The target is P2X purinoceptor 7-like from Clupeocephala.

Target sequence: MDPNASFDTEEVEHEYSNAYDGPQPYNYEPARRPRDQEHPRIRRNNGHRREIELWCEENQWRTGQLSWCLCGECQPMTSAVESMCCREVEPFWALVENLTPRPDITCLTLHPGFEACCLNPFVLQIAYMNFRQEHGPLQASRHEQYRYTAYRQVIRWAYGVLGRHIRKPLPSCVVSAIRRQFPEEGGGIYKGFEWPHFGDDQ

Starting nanobody sequence: QLQLVESGGGLVQAGGSMRLSCAASGFTLIEAAGWHRQAPGKQRELVAKIGRFSIYYDDSVKGRFTISRDNTKNTVYLQMNSLKVEDTAVYYCAALTLEDRELYWYWGQGTQVTVSS

In silico complex, binder last:
Amino acid sequence: MDPNASFDTEEVEHEYSNAYDGPQPYNYEPARRPRDQEHPRIRRNNGHRREIELWCEENQWRTGQLSWCLCGECQPMTSAVESMCCREVEPFWALVENLTPRPDITCLTLHPGFEACCLNPFVLQIAYMNFRQEHGPLQASRHEQYRYTAYRQVIRWAYGVLGRHIRKPLPSCVVSAIRRQFPEEGGGIYKGFEWPHFGDDQ
Amino acid sequence: QLQLVESGGGLVQAGGSMRLSCAASGFTLIEAAGWHRQAPGKQRELVAKIGRFSIYYDDSVKGRFTISRDNTKNTVYLQMNSLKVEDTAVYYCAALTLEDRELYWYWGQGTQVTVSS
């Protein structure tokens, strides 16, 4: 069930090619609506890799633009796999919906738990110590260690404990917020989401 | 009901400057706003976006264009400096707001910017 897309109730059932003053009221609904009518809003099942890859084939139009952003905090991404909004993936959006009392926030990155658990360097230091105990030190800059740890925190928060070789892509807004907090120190380029390789859990 | 009206477009010489404005009426809360442009025969492209905590610029305009907003006037601006002929396009304002428990991008009708050499 899609809790945020209360239907495609405002979607016109048919494409009517009428003049601006056309005879179909629903086809005349304001042209000021988002361009999501060109591309159906398909919530992504962030389950198996194959399902994500199939979704990406249908969603290449998302790269380099933001018409798909439903939260206001996404950035354009170079790949379809990361060109998604937190509101489009149930495990991430459920974190906002499970708050009691329900706050009036529009993006997971505005959730008070996100700031506390994913942007707080003291919390991330402790979480990194736990990672180091299991996997050894990460050979990376300090900010890279913080970003990696924050990504792991978000995944654990949304999905719980995952198997060693299971990796889930993050929404654009989440990646962007973490990178804003812990930017590249040498002007490095964000490489994007990568699938795991044989013998690689990272 | 919800309406975005762009203004400030027109003809300008290459190297010149221009400021676009986008007045939003009927919006109770603008979560994010942006400017897109569409040149003849090309796809509409994102030029700049401003959210609560984020600002984005396309590489082709970075350093030359500045997006800003004035929440007291419910208005979004695009300051365009060092204009080039390739900046010629219809510029569209877009704003993200809540309607019926969903967030939607609303678009203006566009304003023409023409840069002559």

All structures and binding outcomes here are computed predictions, not measurements.

The first mutant changes Y to W at position 106 in the binder's CDR3, where the tyrosine rests against target R33. What is the predicted effect on complex formation?

Prediction: Complex formation is essentially unaffected, and the starting design stays. The pose shifts and the tryptophan lies against target R32 instead, apparently an even trade of one arginine neighbour for another.

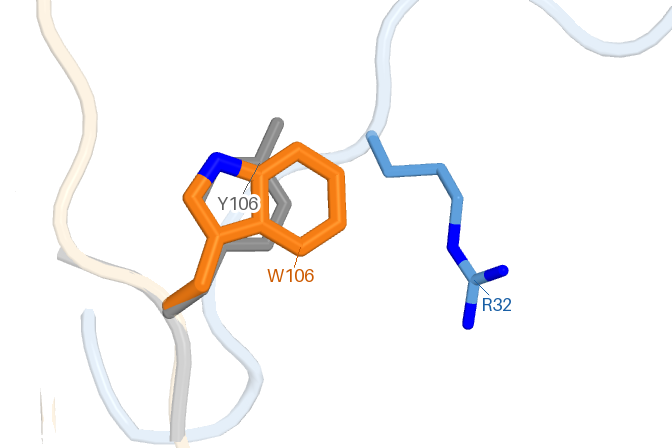
Y to W at position 106 near target R32, with the old binder laid onto the new pose, the old side chain gray, the new one orange and the target blue. Here and below, any dashes link polar atoms that lie close in one sampled model; a bond that most other predictions lack is treated as absent in the text.

In CDR3, binder L103 touches target L70, R87 and T106. After L to P at position 103, is binding expected to go down?

Prediction: No, predicted binding rises sharply, and the change is kept. Proline still meets target L70 and R87 but leaves T106. In the shifted pose, binder L96 and L98 reach target T106 and binder Y56 reaches target Q75, while binder E31 loses its hydrogen bond to target T106. Proline restricts the backbone, which may hold CDR3 in a shape that seats its neighbours better.

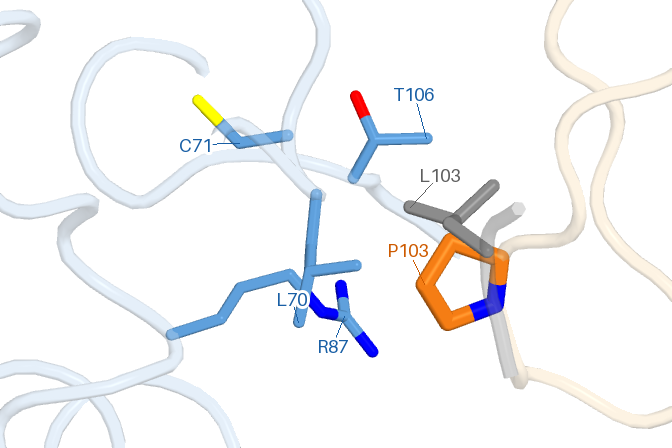
L to P at position 103, with target L70, C71, R87 and T106.

Binder S54, in CDR2, hydrogen-bonds to target E73 through both backbone and side chain. Can S to T at position 54 be regarded as beneficial for engaging the target?

Prediction: No, it is modelled as detrimental, so serine stays. Threonine preserves those bonds and adds packing against target E73, but binder Y56 loses touch with target Q75. The extra methyl group may crowd a closely fitted turn.

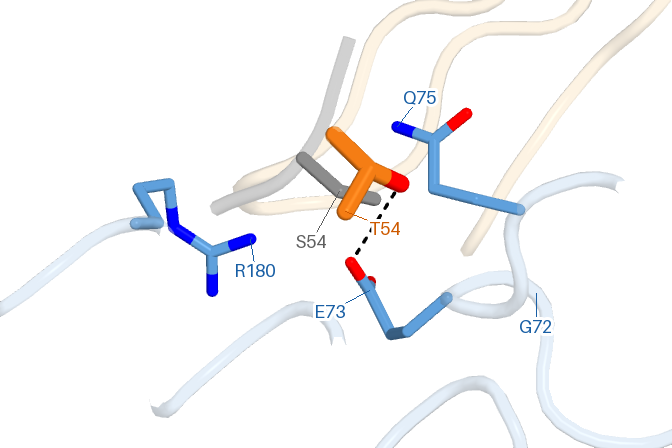
S to T at position 54, with target G72, E73, Q75 and R180.

Binder Y56 in CDR2 lies against target Q75 and P76, while binder W105 in CDR3 hydrogen-bonds to the backbone of target C69. Do Y to W at position 56 and W to R at position 105 together improve recognition?

Prediction: Yes, computed recognition improves, and both changes carry forward. Binder W56 covers the same residues, and R105 bonds to the backbone of target S67 as well as C69. Binder L46 gains contact with target P76, while binder L96 leaves target T106. A broader ring and a flexible hydrogen-bond donor could each help, but their contributions cannot be separated.

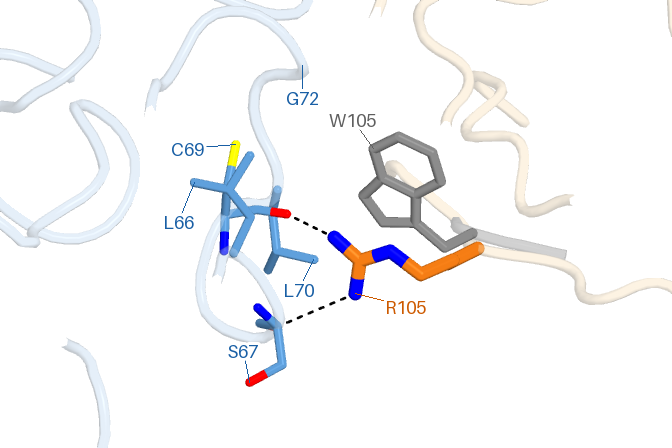
W to R at position 105, with target L66, S67, C69, L70 and G72.

Binder A32, in CDR1, sits against target G72. Following A to G at position 32, how does the mutant compare with the best design so far?

Prediction: It is expected to bind far worse, and alanine is retained. Glycine makes no lasting contact, and binder R101 loses its hydrogen bond to the backbone of target R102. The alanine methyl probably fills a small space at the target glycine, and removing it may also loosen CDR1.

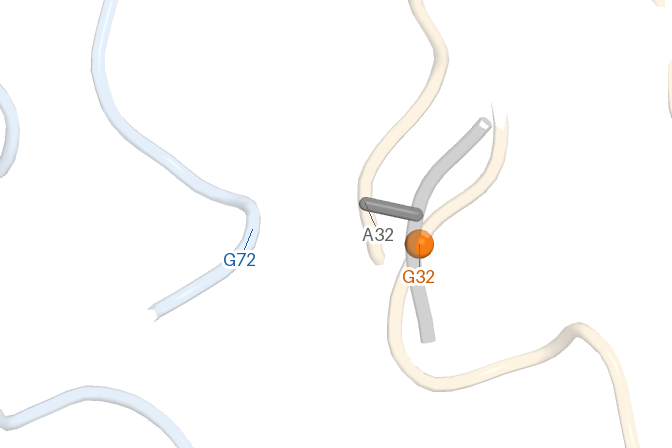
A to G at position 32, with target G72.

In CDR3, binder L98 touches target D104, I105 and T106, and binder R105 bonds to the backbone of target S67 and C69. How do L to W at position 98 and R to L at position 105 affect complex formation?

Prediction: Complex formation is predicted to be strongly disfavoured, and neither change is kept. The tryptophan bonds to the backbone of target L70 and touches R87, W93 and T106, but the new leucine finds no stable partner. Binder E31 regains its bond to target T106, while binder S54 loses its backbone bond to target E73 and binder R101 its bonds to target R102 and D104. Lost polar contacts may outweigh the gains, though either change could be responsible.

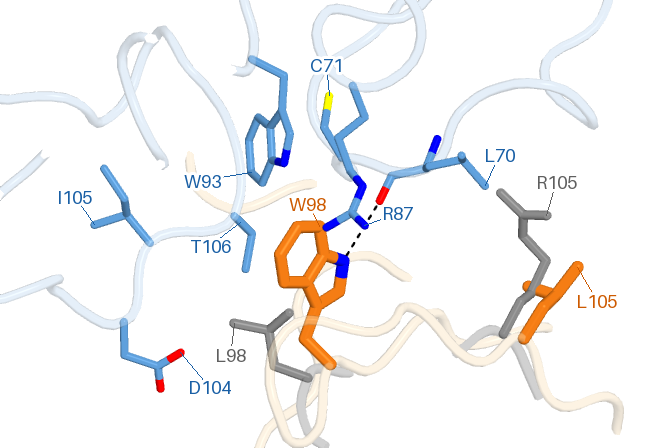
L to W at position 98 and R to L at position 105, with target residues including L70, R87, W93 and T106.

In CDR2, binder G51 only grazes target G72 and E73. Binder F53 touches target L110 and bonds through its backbone to target E73 and R180. After G to R at position 51 and F to Q at position 53, does predicted binding fall?

Prediction: Yes, it falls steeply, and the pair is dropped. No reliable bound arrangement emerges, so there are no contacts to interpret. Arginine may not fit where glycine sits, and glutamine may suit target L110 poorly, but this mutant cannot distinguish the two.

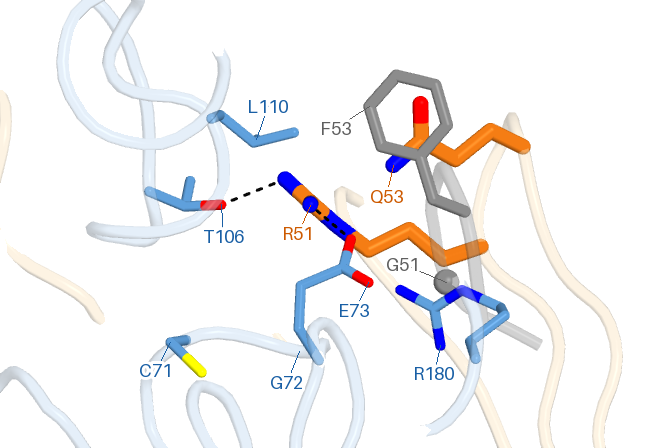
G to R at position 51 and F to Q at position 53, with target residues including G72, E73, L110 and R180.

Binder R101, in CDR3, forms a salt bridge with target D104. It also lies against target R102, despite their like charges, and bonds to that residue's backbone. Is R to W at position 101 beneficial for engagement?

Prediction: No, it is computed to be highly detrimental, so arginine stays. Tryptophan still touches target R102 and gains a backbone bond to target R87, but the salt bridge and original hydrogen bond disappear. Binder E31 bonds to target T106, and binder L46 leaves target P76. A bulky neutral ring seems a poor match for this charged patch.

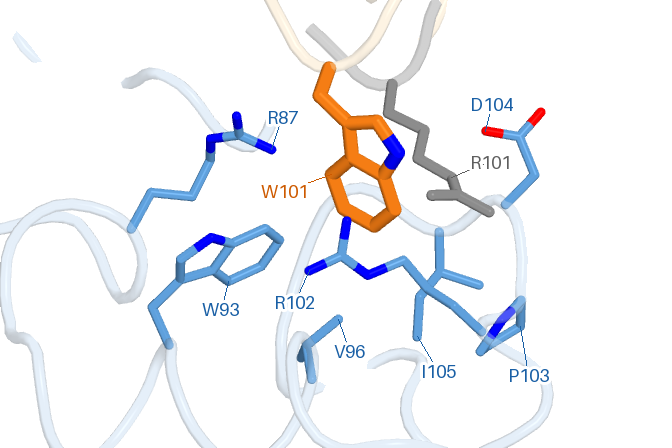
R to W at position 101, with target residues including R87, R102 and D104.

Binder F53 in CDR2 rests its ring on target L110, with its backbone bonded to target E73 and R180. Does F to L at position 53 confer improved recognition?

Prediction: Yes, recognition is predicted to improve, and this becomes the best design so far. Leucine keeps the same contacts, and binder L96 now also touches target C71. A smaller hydrophobic side chain may fit more comfortably against the helix bearing target L110.

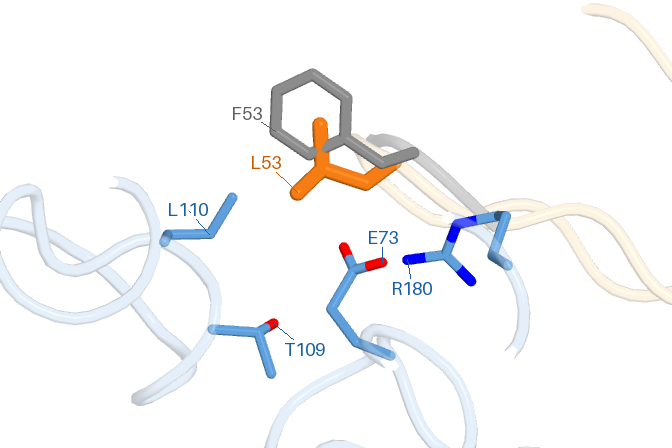
F to L at position 53, with target E73, T109, L110 and R180.

The adjacent binder residue, R52, also touches target L110 and bonds through its backbone to target E73. Following R to H at position 52, how does the mutant compare with the best design so far?

Prediction: It is expected to bind comparably, and the change is not adopted. Histidine keeps both interactions, although binder L98 loses contact with target D104 and I105. A backbone bond needs no particular side chain, which may explain the tolerance.

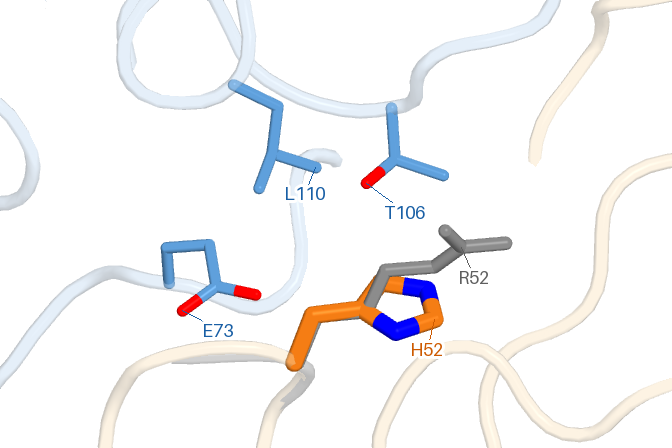
R to H at position 52, with target E73, T106 and L110.

Binder L53 now supplies CDR2 with packing against target L110 and backbone bonds to target E73 and R180. What does L to Y at position 53 do to complex formation?

Prediction: Complex formation is predicted to be disfavoured, so leucine remains. Tyrosine retains the contacts with target L110 and R180 but loses the bond to E73. Since phenylalanine also ranks below leucine, an aromatic ring may be too bulky for the best fit.

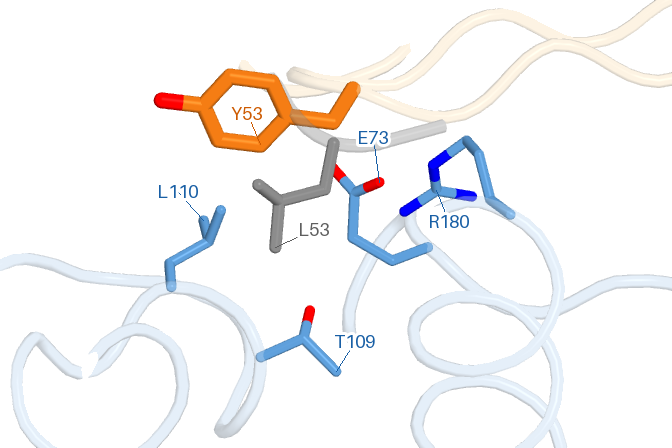
L to Y at position 53, with target E73, T109, L110 and R180.

Binder E99, in CDR3, has no persistent contact with the target. After E to R at position 99, does modelled binding go down?

Prediction: No, it stays about level, and glutamate is left in place. Arginine finds no regular partner either, so the charge reversal probably occurs too far from the target to matter.

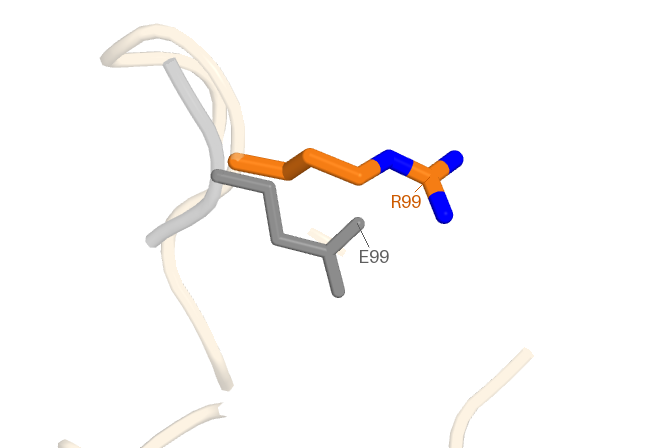
E to R at position 99, with no target residue close enough to draw.

Binder L96, in CDR3, nestles against target L70 and C71. Can L to G at position 96 be considered beneficial for engagement?

Prediction: No, it is modelled as detrimental and is set aside. Glycine loses those contacts and the pose shifts. Binder K49 gains a bond to the backbone of target E73, and binder R101 meets target L70 but nears the like-charged R87. Binder E31, L53 and L98 lose contacts with target T106, R180 and D104, respectively. The leucine likely acts as a hydrophobic support that positions the wider interface.

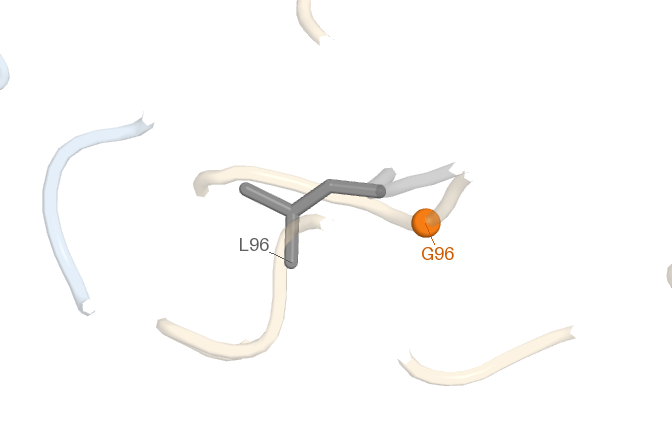
L to G at position 96, with the old binder laid onto the new pose and no target residue close enough to draw.

Binder K49 in CDR2 touches target L66 and bonds to the backbone of target G72 and C74, while binder L98 in CDR3 lies along target D104, I105 and T106. Do K to W at position 49 and L to Q at position 98 improve recognition?

Prediction: No, computed recognition is about the same, and neither change carries forward. Tryptophan keeps the contacts with target L66 and G72, while glutamine bonds to target R87 and touches T106. Binder R105 gains a bond to the backbone of target L66, but binder R52 leaves target L110 and binder R101 loses its bonds to target R102 and D104. Gains and losses may cancel.

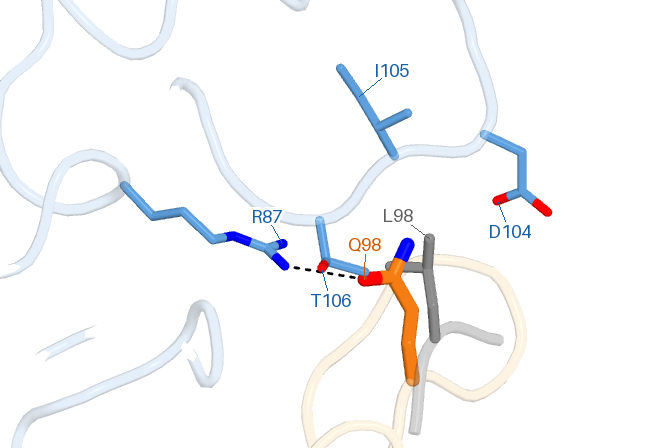
L to Q at position 98, with target R87, D104, I105 and T106.

In CDR2, binder S54 holds target E73 through backbone and side-chain hydrogen bonds. Following S to D at position 54, how does the mutant compare with the best design so far?

Prediction: It is expected to bind worse, and serine stays. Aspartate bonds to target Q75 and forms a salt bridge with target R180, but gives up the bonds to E73. Binder L53 gains packing against target E73 yet loses its bond to target R180, and binder L96 leaves target C71. Repulsion from the target glutamate plausibly outweighs the new salt bridge.

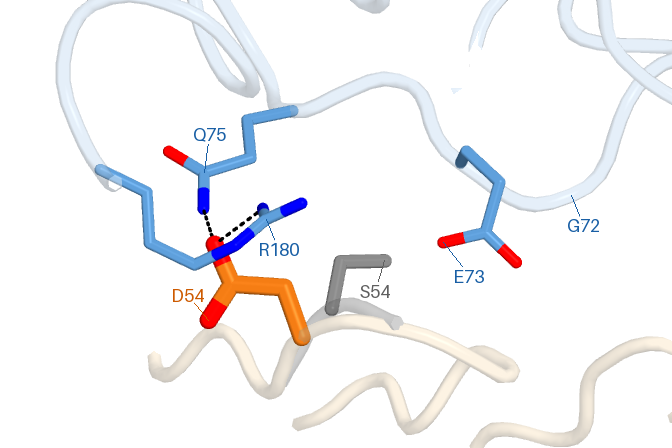
S to D at position 54, with target G72, E73, Q75 and R180.

Binder G51, in CDR2, lightly brushes target G72 and E73. What is the predicted effect of G to K at position 51 on complex formation?

Prediction: Complex formation is strongly disfavoured, with no dependable pose, so glycine is retained. This echoes the mutant carrying arginine here, now without a second change. There is probably no room for a long side chain, or the loop may need glycine's backbone freedom.

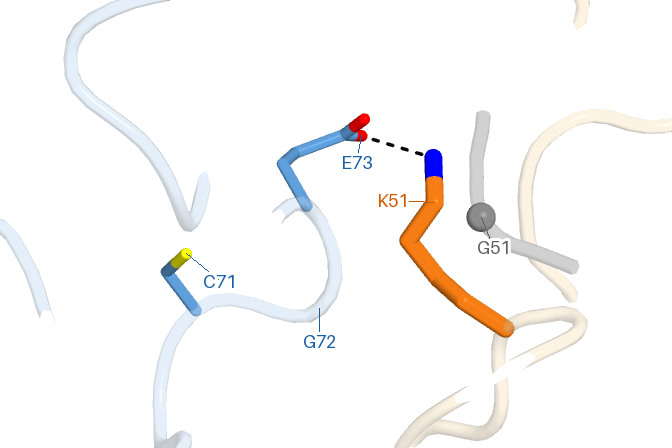
G to K at position 51, with target C71, G72 and E73.

The best design overall combines F to L at position 53, Y to W at position 56, L to P at position 103 and W to R at position 105. It is predicted to bind far better than the start, with a confidently modelled interface.

Final sequence: QLQLVESGGGLVQAGGSMRLSCAASGFTLIEAAGWHRQAPGKQRELVAKIGRLSIWYDDSVKGRFTISRDNTKNTVYLQMNSLKVEDTAVYYCAALTLEDREPYRYWGQGTQVTVSS

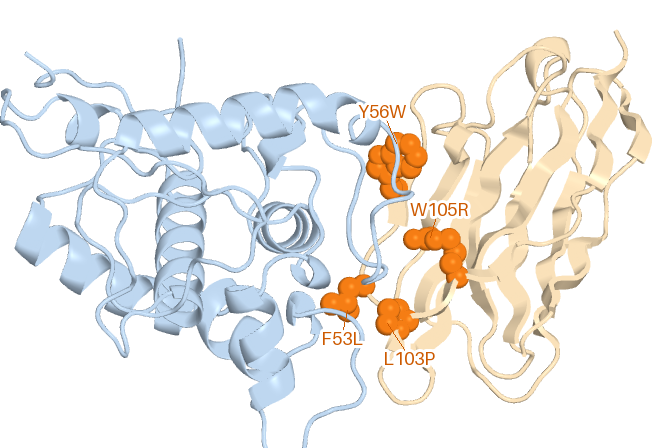
The whole final complex, with the target pale blue, the binder pale orange and side chains that differ from the start as orange spheres.

The predictions favour a binder that grips the target loop from L66 to P76 with hydrogen bonds and closely fitted side chains. Around target G72 and E73, that means binder A32, G51 and S54, backbone bonds from binder positions 52 to 54, and leucine rather than an aromatic ring at 53 against target L110. Binder L96 and P103 supply nonpolar contact with target L70, and binder R101 suits the charged patch at target D104. Binder W56 and R105 are favoured as a pair, offering a broad ring to target Q75 and P76 and a donor to the backbone of target C69.

Binder positions 52 and 99 appear more tolerant, as do 49 and 98 in the combination tried. The predictions argue against long, positive side chains at 51, branching or negative charge at 54, glycine at 32 or 96, tryptophan at 101, and tryptophan at 98 paired with leucine at 105.